# Fitting a nanobody to a lysine-rich protein surface

Lysines and exposed hydrocarbon side chains pose different problems for a binder: charges need water or a polar partner, while greasy groups favor burial. Both occur close together on the strands and loops of this site, part of a CS domain-containing protein from Echinostomatoidea. All structures and binding effects described here were computed, and none has been tested experimentally.

Target sequence: MAQSKEATVPNYGILEPSSDTVILNLSIRGVKPAPKLTFFKNSSEAANGDILIDFKEKEFRFEFIGRNELANKRYRLRLCDLPGDLNTGRCKYKVIKDSVLIVLKKKDSSRAWLSDISSLDPVDDD

Starting nanobody: QVQLQESGGGLVQPGGSLRLSCAASGLTSSILDMGWFRQAPGKEREFVAMIILVGDDTDYADSVKGRFTISRDNGKNTVYLQMDSLKPEDTAVYYCAAALELPDYRDDESEYDSWGQGTQVTVSS

Co-folded model of the target and the binder:
């Protein structure tokens, strides 16, 4: 049985909207947010894929495994050696149409990260 | 430290149109989400529309879907609500709201950090 489709690195943009926050805007064409029931809170699920994300002190790992119309899509992004420590409990992600937004919260807000993160190359996850 | 000012409200006949504007000032580069809520007399304030400023993703309450359109000015801190095919039940004070973090739920007022003072929309013949 084949394991899974070879994962590709998604295209992404980087924003630093405040001193403690960096957002990566991952282009995941065709992804849709899952419908929410009004009594649900904190739903970040995709309707047509599964998201695995792990935030660690100076790195994070993201994986998208498509379902249904995206069954042939698998994306992986891992960035290591971030410029400072993450406040991991405040990091999160959100699915919007055609994108996944990854929200990185800094533990130390005294240093801008935009240019440092722009220079990082994604790491293979062998 | 974000200030919001709504404009564009008024009196209009059923079937008419209005365009509301919300101008943001202050620490506007930190805004990630803007939305519109409304409150009719004697009712609780309810969600109308929102836009996530990263990627311009939008969402609407079912009661206004297809009739209202939220948009924003490129490179500016102004969000618009185009309201077409207005009905008497759209009569309300319309509030602009801004969030500095991405909301988990569109209709959770506690996730919005700044609010305008509101603009009255009245739909009456």
């Amino acid at each position: 049985m084949a394991q899974s489709k070879e994962a590709t690195v998604p295209n992404y943009g980087i924003l630093e909207p405040s001193s403690d926050t960096v957002i990566l805007n991952l282009s995941i064409r065709g992804v849709k947010p899952a419908p929410k029931l009004t009594f649900f809170k904190n739903s970040s699920e995709a309707a047509n894929g599964d998201i695995l994300i792990d935030f660690k002190e100076k790195e994070f790992r993201f994986e998208f495994i498509g379902r249904n119309e995206l069954a042939n899509k698998r994306y992986r992004l891992r960035l290591c050696d971030l410029p400072g420590d993450l406040n991991t409990g405040r990091c999160k992600y959100k699915v919007i149409k055609d994108s996944v937004l990854i929200v990185l919260k800094k533990k130390d807000s005294s240093r801008a990260w935009l240019s440092d993160i722009s220079s990082l190359d994604p790491v293979d996850d062998d | 430290q974000v200030q919001l000012q709504e404009s564009g409200g008024g009196l209009v006949q059923p079937g008419g149109s209005l365009r509301l504007s919300c101008a943001a000032s202050g620490l506007t580069s930190s805004i990630l989400d803007m939305g519109w809520f409304r409150q009719a007399p004697g009712k609780e304030r309810e969600f109308v529309a929102m836009i996530i400023l990263v990627g311009d993703d939008t969402d609407y309450a079912d009661s206004v879907k297809g009739r209202f359109t939220i948009s924003r000015d490129n490179g500016k801190n102004t969000v618009y609500l185009q309201m077409d095919s207005l009905k008497p039940e759209d009569t309300a004070v319309y509030y602009c709201a801004a969030a500095l973090e991405l909301p988990d739920y569109r209709d959770d007022e506690s996730e919005y950090d700044s609010w305008g003072q509101g603009t009255q929309v009245t739909v009456s013949s």

Residues are numbered sequentially along each chain, without an antibody numbering scheme. Each step mutated the incumbent, the best design so far, and was compared with it.

## Step 1: D108S

Binder Asp108, in the CDR3 loop, had no steady contact with the target. Changing it to serine left predicted binding essentially unchanged, and the starting design stayed. Serine found no steady partner either, although binder Asp107 gained a salt bridge to target Lys36.

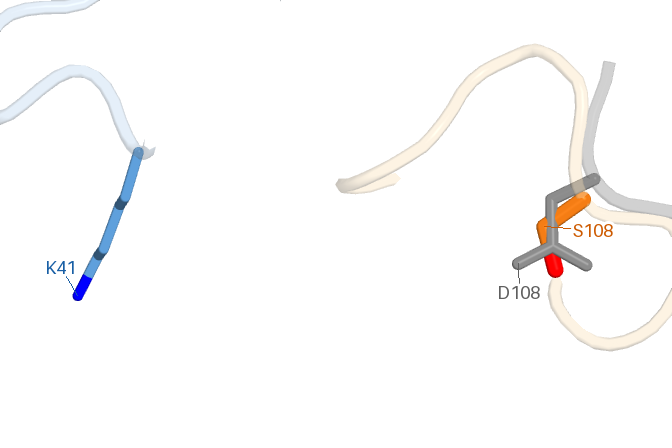
D108S near target Lys41, with the old side chain gray, the new one orange and target residues blue. Here and below, any dashes link polar atoms that lie close in one sampled model; the text goes by what most predictions agree on, which may be fewer bonds.

## Step 2: Y105R

Binder Tyr105, also in CDR3, rested against target Lys41. Arginine made no appreciable difference to predicted binding and was not kept. It only grazed target Lys36, which suggested that the ring's contact contributed little.

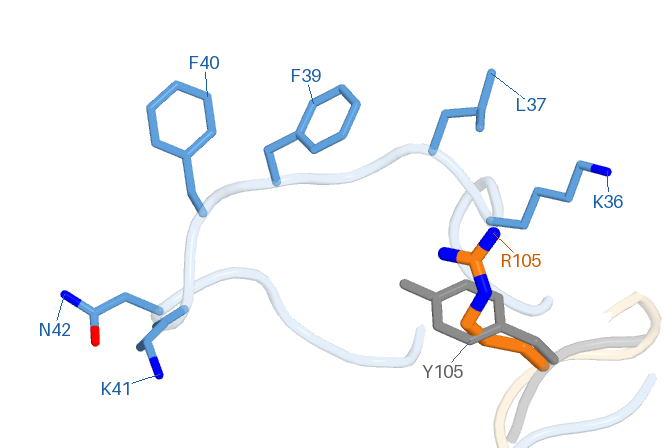
Y105R with target Lys36, Phe40, Lys41 and Asn42.

## Step 3: P103V

Binder Pro103 in CDR3 made a backbone hydrogen bond to target Lys94. With valine, predicted binding was stronger, and this design became the incumbent. The same bond persisted, so contacts did not explain the gain. Valine favors an extended backbone and may have helped the loop lie along the target strand.

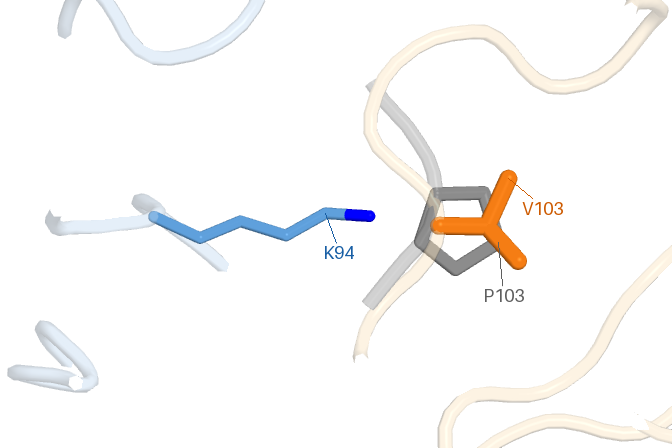
P103V beside target Lys94.

## Step 4: D104N

Binder Asp104 in CDR3 formed a salt bridge with target Lys92. Asparagine was predicted to impair binding severely and was rejected. It hardly reached the lysine. Because the two side chains are nearly the same shape, the lost negative charge was the likely cause.

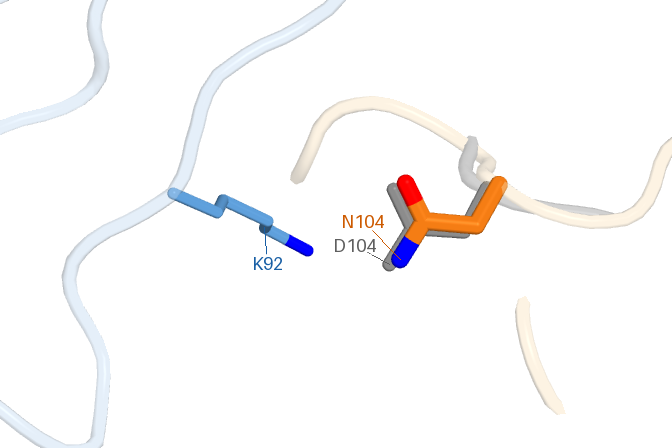
D104N beside target Lys92.

## Step 5: S30T, V54A, L102R and Y105F

Binder Ser30 in CDR1 hydrogen-bonded to the backbone of target Pro17, and Val54 in CDR2 lay against target Leu15, Asn25 and Leu101. In CDR3, Leu102 touched target Lys94 and Leu101 and made a backbone hydrogen bond to Lys92, while Tyr105 leaned on target Lys41 and bonded to its backbone.

The combined mutant was expected to be a much weaker binder and was dropped. Its placement on the target was too uncertain to read contacts. Arginine may have been unwelcome among lysines and hydrocarbon, but no single mutation could be blamed.

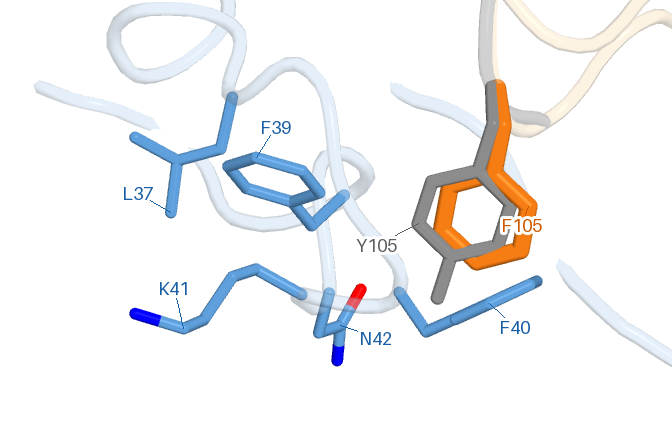
Y105F, with the variant laid onto the earlier design's pose, near target Phe40, Lys41 and Asn42.

## Step 6: I52W

Binder Ile52 in CDR2 packed against target Lys94. Tryptophan was computed to be highly unfavorable, so the incumbent stood. No reliable binding arrangement emerged, perhaps because the large indole ring lacked room.

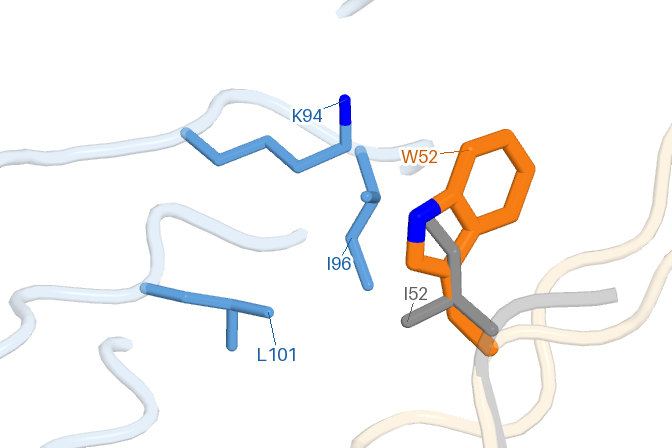
I52W with target Lys94, Ile96 and Leu101.

## Step 7: G55A, D57Y, A99S and L102I

In CDR2, binder Gly55 brushed target Ile96 and Asp57 lay against it. In CDR3, Ala99 had no steady partner, while Leu102 touched target Lys94 and Leu101 and bonded through its backbone to Lys92. Together, the mutations were predicted to improve binding, and all were carried forward.

Ala55 reached target Leu101, Tyr57 covered target Ile96, and Ser99 remained unengaged. Ile102 kept the Lys92 bond and Lys94 contact, exchanging target Leu101 for Ile23 and Val103. Elsewhere, binder Ile52 replaced Val54 against target Leu101, and Asp104 gained a backbone bond to target Lys94. Better coverage of nonpolar surface plausibly helped, though the credit could not be divided.

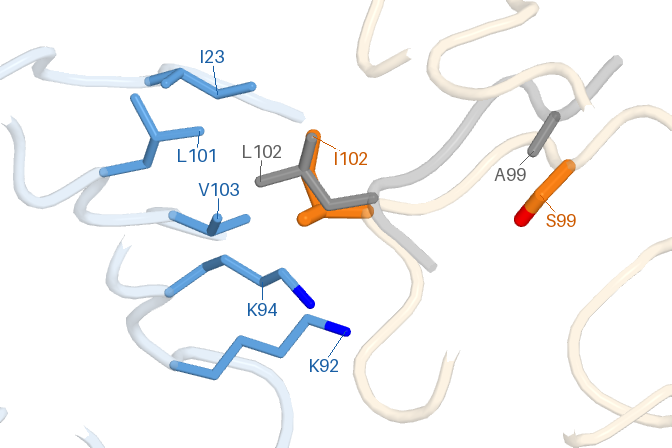
L102I and A99S with target Ile23, Lys92, Lys94, Leu101 and Val103.

## Step 8: I102E

Binder Ile102 sat against target Ile23, Lys94 and Val103, with its backbone bonded to Lys92. Predicted binding was far weaker with glutamate, which was discarded. It kept the backbone bond and touched target Lys92 and Val103, but lost Ile23 and Lys94 and formed no salt bridge. Despite the nearby lysines, this spot apparently needed hydrocarbon.

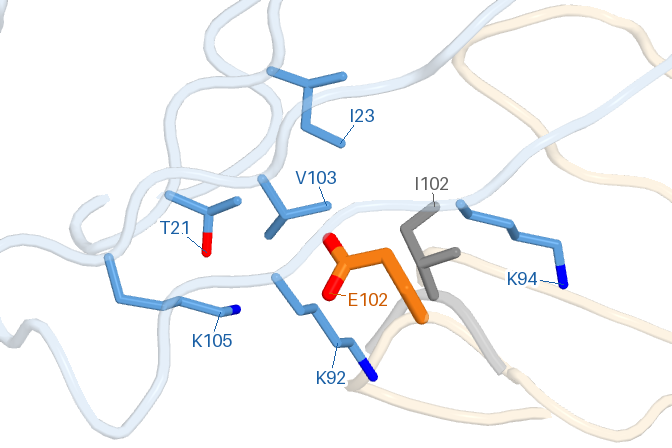
I102E among target Ile23, Lys92, Lys94 and Val103.

## Step 9: A55L

Binder Ala55 touched target Leu101. The leucine mutant was expected to be a stronger binder and took over as incumbent. Leu55 spanned target Leu15 and Leu101. The added nonpolar burial probably outweighed the loss of binder Ile52's contact with target Leu101 and Asp104's backbone bond to target Lys94.

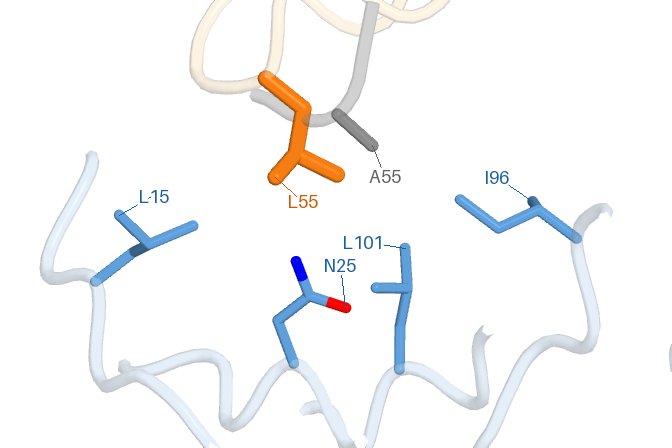
A55L with target Leu15, Asn25, Ile96 and Leu101.

## Step 10: V103P

Binder Val103 made a backbone hydrogen bond to target Lys94. Restoring proline was computed to be unfavorable, so valine stayed. The bond survived, while binder Asp104 regained its backbone bond to target Lys94 but stopped packing against Lys92. As in step 3, backbone preference may have mattered.

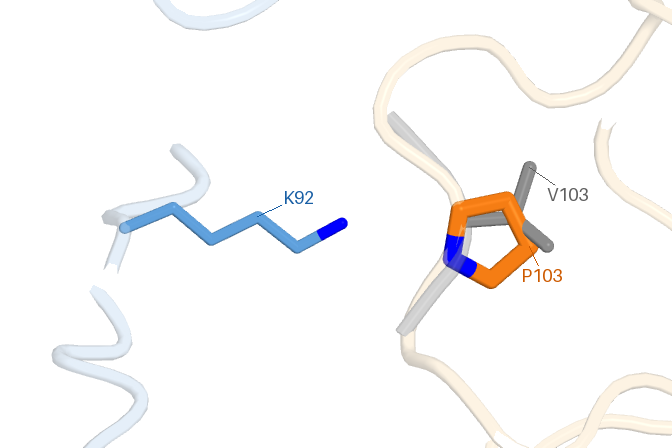
V103P near target Lys92.

## Step 11: V54W, L55V, D104Y and Y105W

Binder Val54 touched target Leu15 and Pro17, and Leu55 touched target Leu15 and Leu101. Asp104 lay against target Lys92 in a salt bridge, and Tyr105 met target Lys41 and Asn42. This set was predicted to impair binding greatly and was not adopted.

Trp54 retained only target Pro17, and Val55 only target Leu101. Tyr104 moved to target Tyr93 and Lys94, and Trp105 to target Lys36. Losing the salt bridge and the cover over Leu15 could both have hurt, consistent with steps 4 and 9.

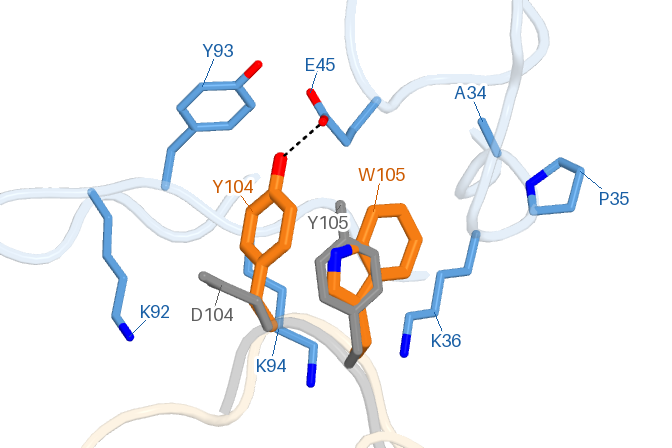
D104Y and Y105W with target Lys36, Lys92, Tyr93 and Lys94.

## Step 12: Y105R

Binder Tyr105 now rested on target Lys41 and Asn42. Arginine again left predicted binding about level, and tyrosine remained. Arg105 packed against and hydrogen-bonded to target Ser43, seemingly an even trade along that loop.

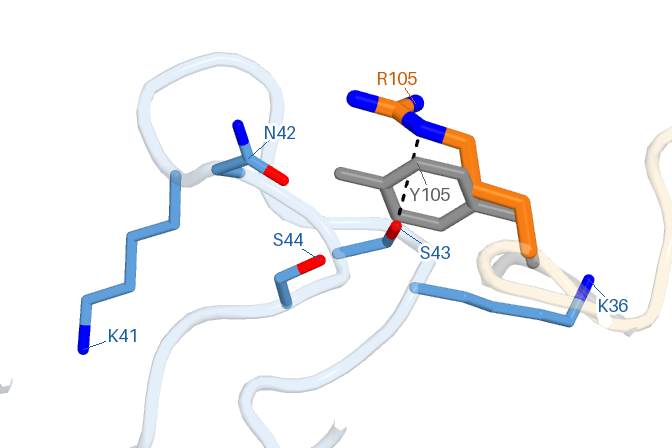
Y105R with target Lys41, Asn42, Ser43 and Ser44.

## Step 13: S29E

Binder Ser29 in CDR1 only skimmed target Pro17 and Ser18. Glutamate was computed to be roughly neutral and was not retained. It stayed just as peripheral, probably leaving its charge in water. Binder Leu55 picked up a contact with target Asn25.

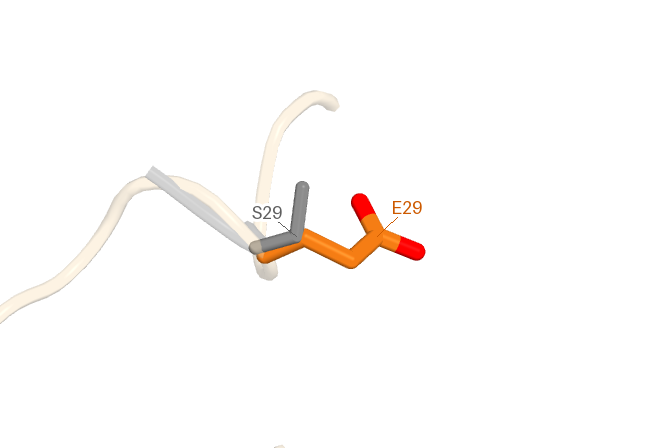
S29E, with no target residue close enough to be drawn.

## Step 14: S29N

The same binder serine, at the fringe of target Pro17 and Ser18, was changed to asparagine. The mutant was expected to bind about as well as the incumbent, which stayed. Contact remained marginal and binder Leu55 again reached target Asn25. Position 29 seemed too remote to matter much.

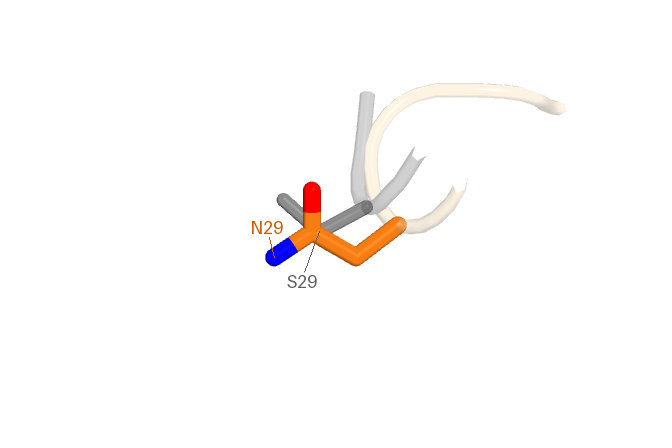
S29N, with no target residue near enough to show.

## Step 15: V54E

Binder Val54 lay against target Leu15 and Pro17. Predicted binding was weaker with glutamate, and valine was kept. Glu54 held Pro17 but lost Leu15, likely because a carboxylate suits that nonpolar surface poorly. Binder Tyr105 also left target Lys41, while Leu55 gained target Asn25.

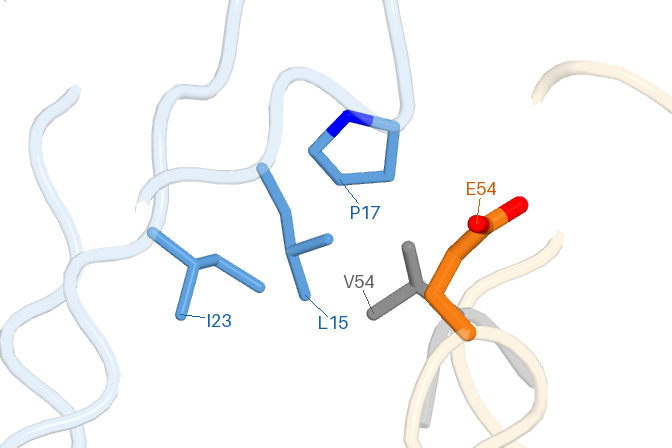
V54E with target Leu15, Pro17 and Ile23.

## Step 16: V103G

Binder Val103, bonded through its backbone to target Lys94, was changed to glycine. This was predicted to impair binding and was rejected. The bond remained, and binder Ile52 and Leu55 gained contacts with target Lys94 and Asn25, respectively. However, binder Asp104 and Tyr105 no longer packed against target Lys92 and Lys41. Flexible glycine, like ring-constrained proline, may have supported an extended loop less well than valine.

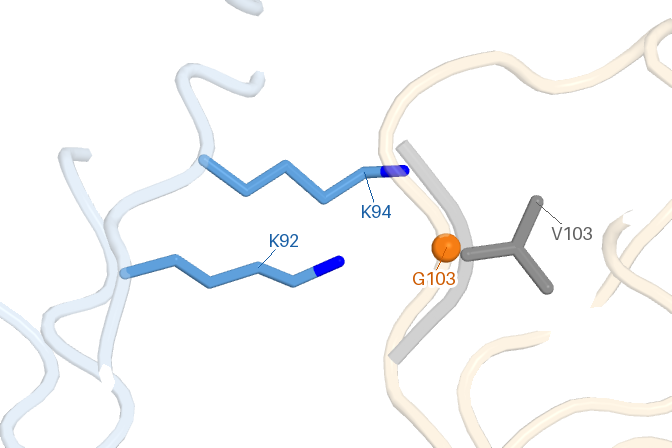
V103G with target Lys92 and Lys94.

## The resulting design

The best design came from step 9 and carried G55L, D57Y, A99S, L102I and P103V. Its predicted binding was far stronger than the starting nanobody's, and its interface was modeled with confidence.

Final nanobody: QVQLQESGGGLVQPGGSLRLSCAASGLTSSILDMGWFRQAPGKEREFVAMIILVLDYTDYADSVKGRFTISRDNGKNTVYLQMDSLKPEDTAVYYCAASLEIVDYRDDESEYDSWGQGTQVTVSS

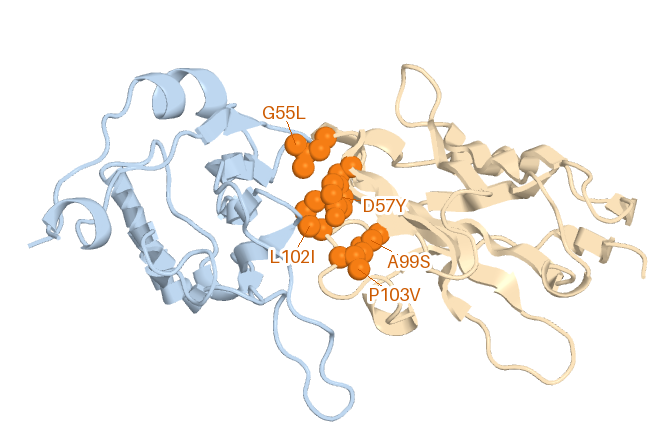
The final complex, with the target pale blue, the binder pale orange and side chains that differ from the start as orange spheres.

## What this target wants

The predictions favored nonpolar side chains of moderate size over the target's hydrophobic patch: binder Val54 on target Leu15 and Pro17, Leu55 on target Leu15 and Leu101, and Ile102 on target Ile23 and Val103. Binder Tyr57 covered target Ile96 and Leu32 met target Pro17 and Thr21, though neither was tested alone.

Along the target's lysine-bearing strand, they favored backbone hydrogen bonds from binder positions 102 and 103, valine at 103, and aspartate at 104 to pair with target Lys92. Binder Glu101 also formed salt bridges with target Arg90 and Lys105, as did Asp107 with target Lys36, but these residues were never varied.

The predictions argued against glutamate at binder positions 54 and 102, tryptophan at 52, proline or glycine at 103, and removing the charge at 104. Positions 29, 105 and 108 tolerated the single mutations tried but offered no computed gain.